Researcher: What surface of the target does this binder cover?

Modeller: A largely hydrophobic patch with charged edges, formed by helices and strands of an Actinomycetes protein, the DNA primase/polymerase bifunctional N-terminal domain-containing protein. The 67-residue minibinder lays its second helix across it. All structures here are computer models, and the effects on binding are predicted from them, not measured.

Researcher: The target sequence is: MSSRTAIRSPRCEQCPDRLPARARADARYCSSPCRQAAYRERRGAETGGMPREMTTRARWVRYSARKVPLTVHGRPASSTNPATWSDFPRVHRSRVGVGPGYVLAKSDGIVCLDLDHVVRDDGTLVEWAAELLQLVPDTYVEVSCSGRGLHVFGYGTLPGRGRRWQYADGTGLEVYADARYIAMTGQRWRSAPARLADLGEVLATLL

The starting binder is: SIKEELERLFKEAAKGLRVSEELDFKIFFLKRLREAKRRGLSEEDARELIRFLREIIEEAEERDRAQ

Each variant is compared with the working design, the best so far. What do the binder substitutions L23W and R34V do together?

Modeller: They are predicted to impair binding severely. Both sit on helix 2. L23 nestles among target W128, W165, Y167 and L173, while R34 touches target L135, hydrogen-bonds to its backbone and forms a salt bridge with target E201. The variant has no reliable bound structure. Tryptophan may crowd the pocket, and valine cannot make those polar contacts, but their effects can't be separated.

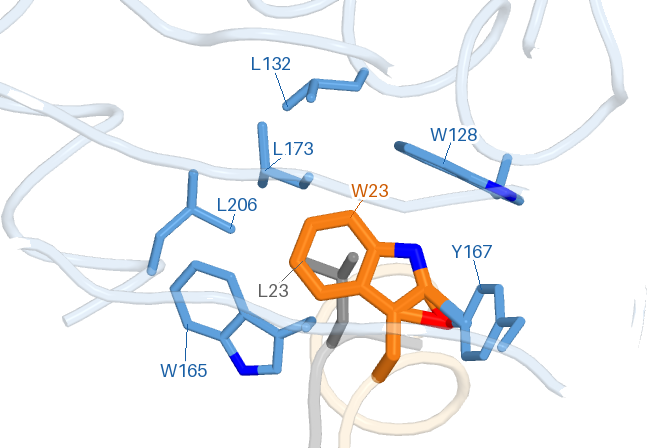
L23W near target W128, W165 and Y167, with the old side chain gray, the new one orange and target residues blue. Only one of the repeated predictions is pictured each time, with dashes for its possible hydrogen bonds; the discussion ignores those that don't recur across predictions.

Researcher: What about L23D alone?

Modeller: That variant is expected to be a much weaker binder, and it can't be placed with confidence. Burying a charge in leucine's aromatic pocket probably costs aspartate its surrounding water with little in return.

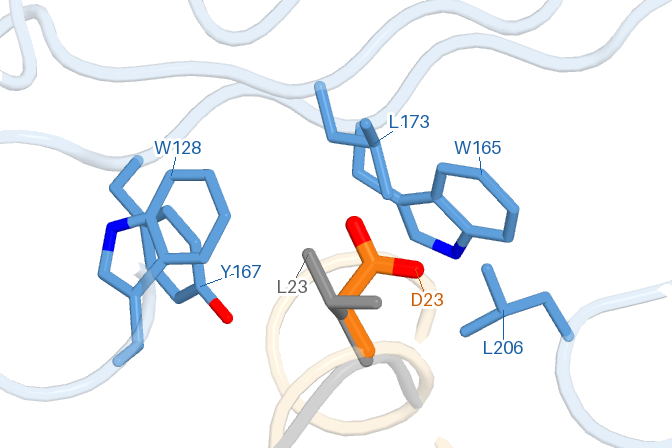
L23D, laid onto the earlier design's pose, near target W128, W165 and Y167.

Researcher: And K15E, in a binder loop?

Modeller: Predicted binding is about the same. Neither lysine nor glutamate keeps contact with the target, which may be why the charge reversal is tolerated. The substitution isn't kept.

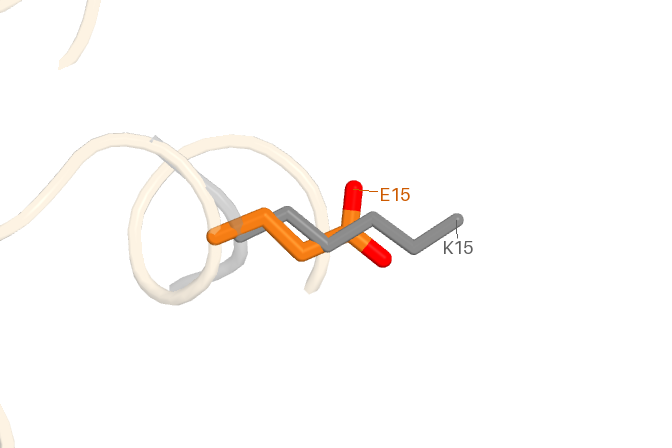
K15E, with no target residue close enough to draw.

Researcher: How does L23V with L30Y fare?

Modeller: The pair is predicted to impair binding greatly. L30, further along helix 2, lies against target L135, E201, V202 and T205. No dependable pose emerges for the variant. Valine might underfill the pocket at 23 and tyrosine might be too bulky at 30; either could be responsible.

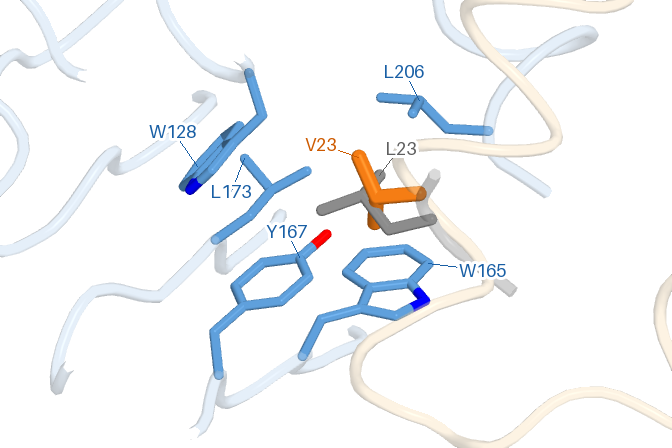
L23V beside target W128, W165, Y167 and L173.

Researcher: Suppose helix 2 carries K26M and R34W.

Modeller: A far weaker binder is expected. K26 sits near the like charge of target R163, but it also rests on target T205 and L206 and hydrogen-bonds to the L206 backbone. Methionine would remove the repulsion and that bond together, while tryptophan would forfeit R34's salt bridge. The modelled placement is uncertain, and neither substitution can be singled out.

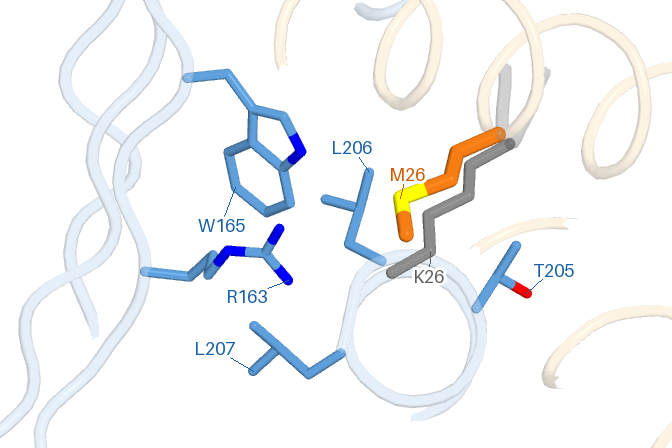
K26M near target R163, T205 and L206.

Researcher: What does D64E do on helix 3?

Modeller: It is predicted to leave binding essentially unchanged. The side chain lengthens but keeps its charge, and neither version steadily touches the target. The starting binder remains the working design.

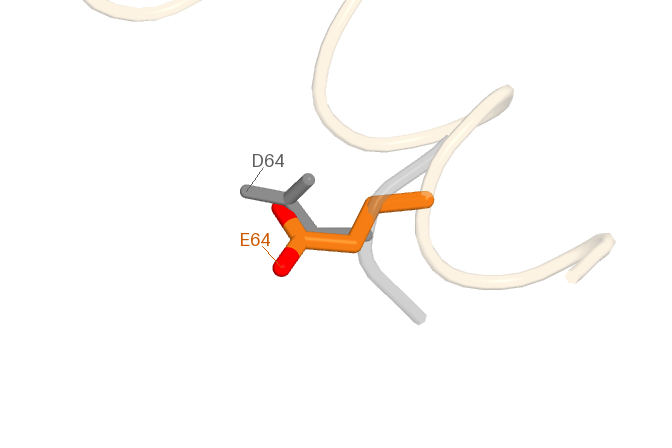
D64E, with no target residue near enough to show.

Researcher: And E22W, on helix 2?

Modeller: This is predicted to impair binding sharply. E22 forms a salt bridge with target R163, whereas the variant has no trustworthy pose. Losing the charge pair probably hurts, and the large ring may add crowding.

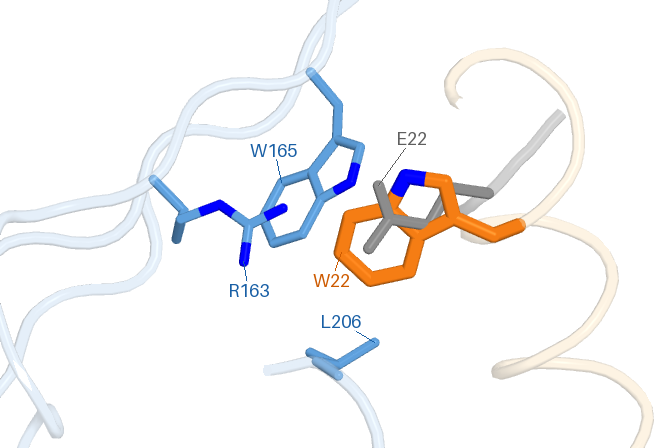
E22W beside target R163, W165 and L206.

Researcher: What happens with E22D and K37Y?

Modeller: The variant is expected to be a much weaker binder. Both positions hold salt bridges from helix 2, E22 to target R163 and K37 to target E201. Aspartate keeps the charge but may not reach, and tyrosine is neutral. With both changed and no convincing bound structure, the cause stays open.

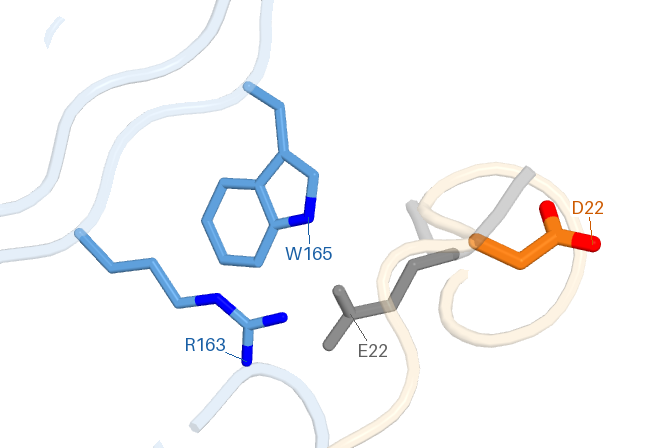
E22D near target R163 and W165.

Researcher: What about R34Q?

Modeller: It is predicted to improve binding greatly, and this variant becomes the working design. Glutamine still touches target L135 and hydrogen-bonds to its backbone, while the salt bridge to target E201 becomes a hydrogen bond. Such similar contacts don't explain so large a gain. Perhaps a shorter, neutral side chain is easier to settle beside a hydrophobic patch.

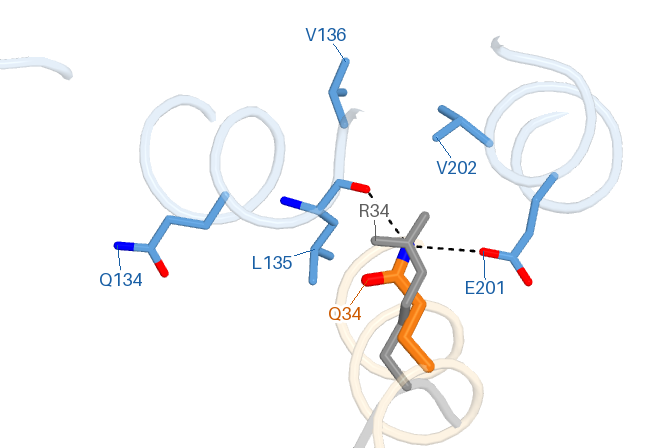
R34Q near target L135, E201 and V202.

Researcher: From there, what do L23V and Q34L give?

Modeller: A variant expected to be a far weaker binder, with no reliable placement. Leucine's side chain can't make Q34's hydrogen bonds, and valine reaches less deeply into the target's aromatic pocket. L23V again comes with another substitution, so its own cost is unknown.

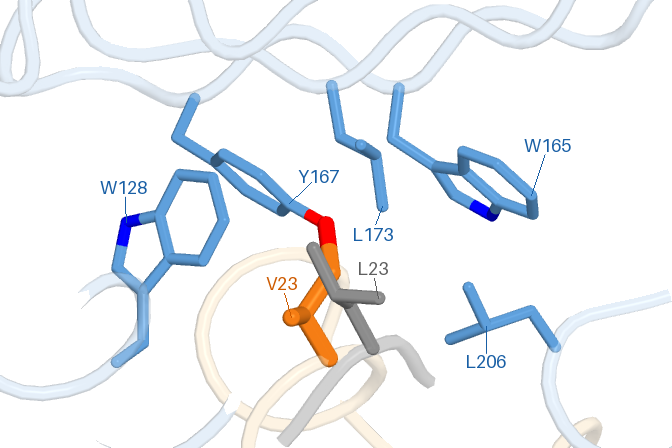
L23V among target W128, W165, Y167 and L173.

Researcher: And L23M by itself?

Modeller: That is predicted to impair binding heavily. Methionine still meets target W165, Y167 and L173 but loses W128. Hydrophobicity alone seems insufficient: leucine's branched tip probably fits this pocket better than an unbranched, flexible chain.

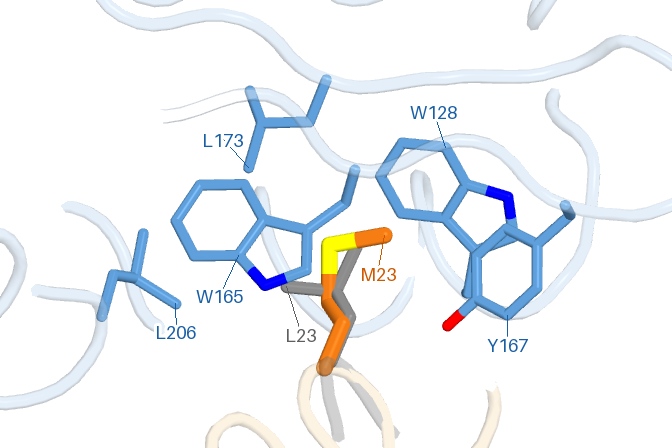
L23M beside target W128, W165, Y167 and L173.

Researcher: How about A46V with A66E, both on helix 3?

Modeller: Together they are predicted to improve binding, and both join Q34 in the working design. Neither position has a lasting target contact before or after, so the contacts offer no explanation. Changes in the binder's internal packing or overall charge are possible, but neither substitution can take the credit alone.

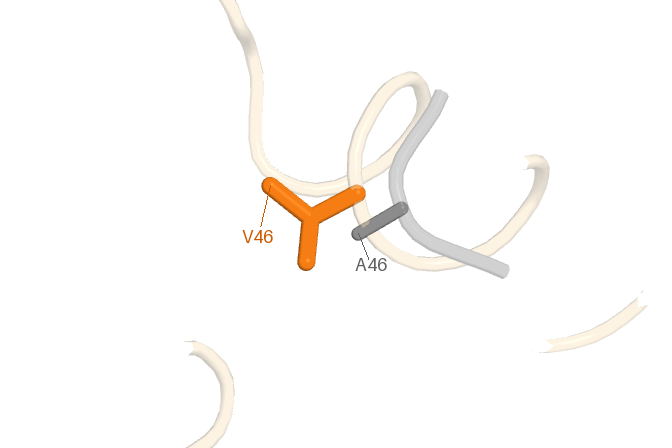
A46V, with no target residue close enough to appear.

Researcher: What does E22Q do?

Modeller: The variant is expected to be a weaker binder. Glutamine only grazes target R163, where glutamate forms a salt bridge. Because the side chains are nearly the same size, this suggests that the negative charge itself matters.

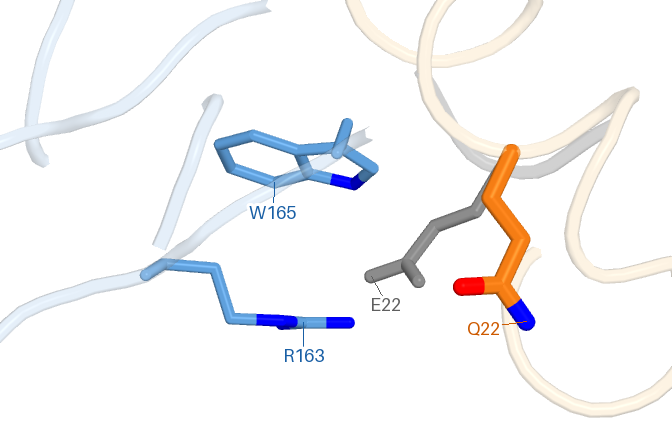
E22Q next to target R163 and W165.

Researcher: And Q34R, putting arginine back?

Modeller: The reversal is predicted to impair binding strongly, so Q34 stays. Arginine keeps the packing and backbone hydrogen bond at target L135, and both leans on target E201 and forms a salt bridge with it. Those contacts don't account for the loss, but the result agrees with the earlier preference for glutamine. A salt bridge need not beat a neutral hydrogen bond.

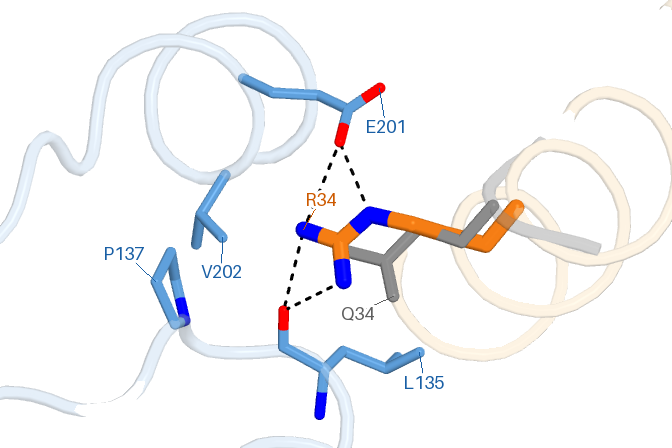
Q34R near target L135, E201 and V202.

Researcher: What follows from L30V?

Modeller: A much weaker binder is expected. Valine retains target L135 and T205 but no longer reaches E201 or V202. Elsewhere, binder D24 loses its hydrogen bond and packing with target Y167, binder I27 trades target W128 for L135, and binder K31 gains a hydrogen bond to target Q134. Leucine's length and shape may help seat the whole helix.

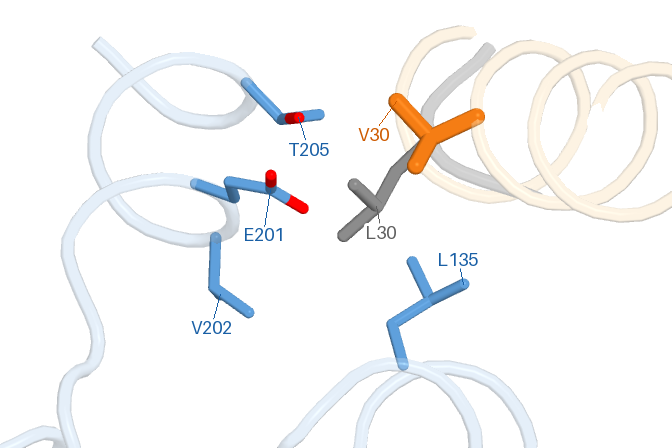
L30V beside target L135, E201, V202 and T205.

Researcher: And I50Y, on helix 3?

Modeller: This variant is expected to be a stronger binder and becomes the working design. Isoleucine has no persistent target contact, whereas tyrosine lies against target A204 and T205 and hydrogen-bonds to T205 and the backbone of target E201. Binder L53 also gains contact with T205, while binder F10 loses it. The long ring and its hydroxyl apparently bring helix 3 into the interface.

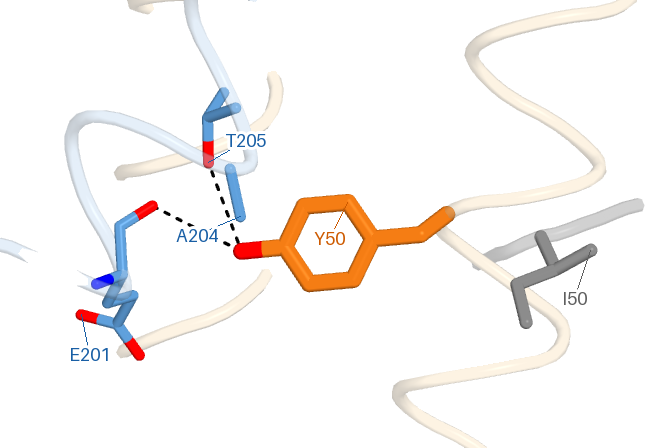
I50Y near target E201, A204 and T205, with the old binder laid onto the new pose.

Researcher: Which design is best overall?

Modeller: The one carrying R34Q, A46V, I50Y and A66E. It is expected to be a far stronger binder than the start, and its interface is modelled with confidence. Its sequence is: SIKEELERLFKEAAKGLRVSEELDFKIFFLKRLQEAKRRGLSEEDVRELYRFLREIIEEAEERDREQ

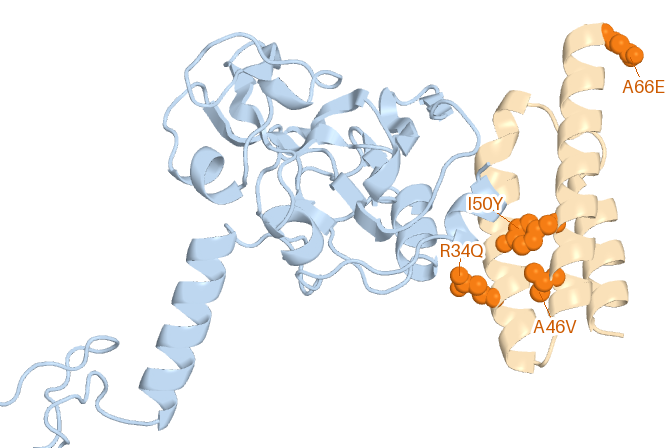
The whole final complex, with the target pale blue, the binder pale orange and side chains that differ from the start as orange spheres.

Researcher: So what does this target want from a binder?

Modeller: The predictions favor a helix with closely fitted hydrophobic side chains: leucine at 23 in the pocket of target W128, W165, Y167 and L173, and leucine at 30 against target L135 and V202. Binder D24, K26, I27, K31 and K37 complete that face, though no variant isolates their roles.

At the edges, they favor glutamate at 22 for target R163, neutral glutamine at 34 for target L135 and E201, and tyrosine at 50 for packing and hydrogen bonding around target T205. Binder V46 and E66 are supported only as a pair. The predictions argue against charging or reshaping binder L23, shortening L30, removing the charge at 22, or placing arginine at 34.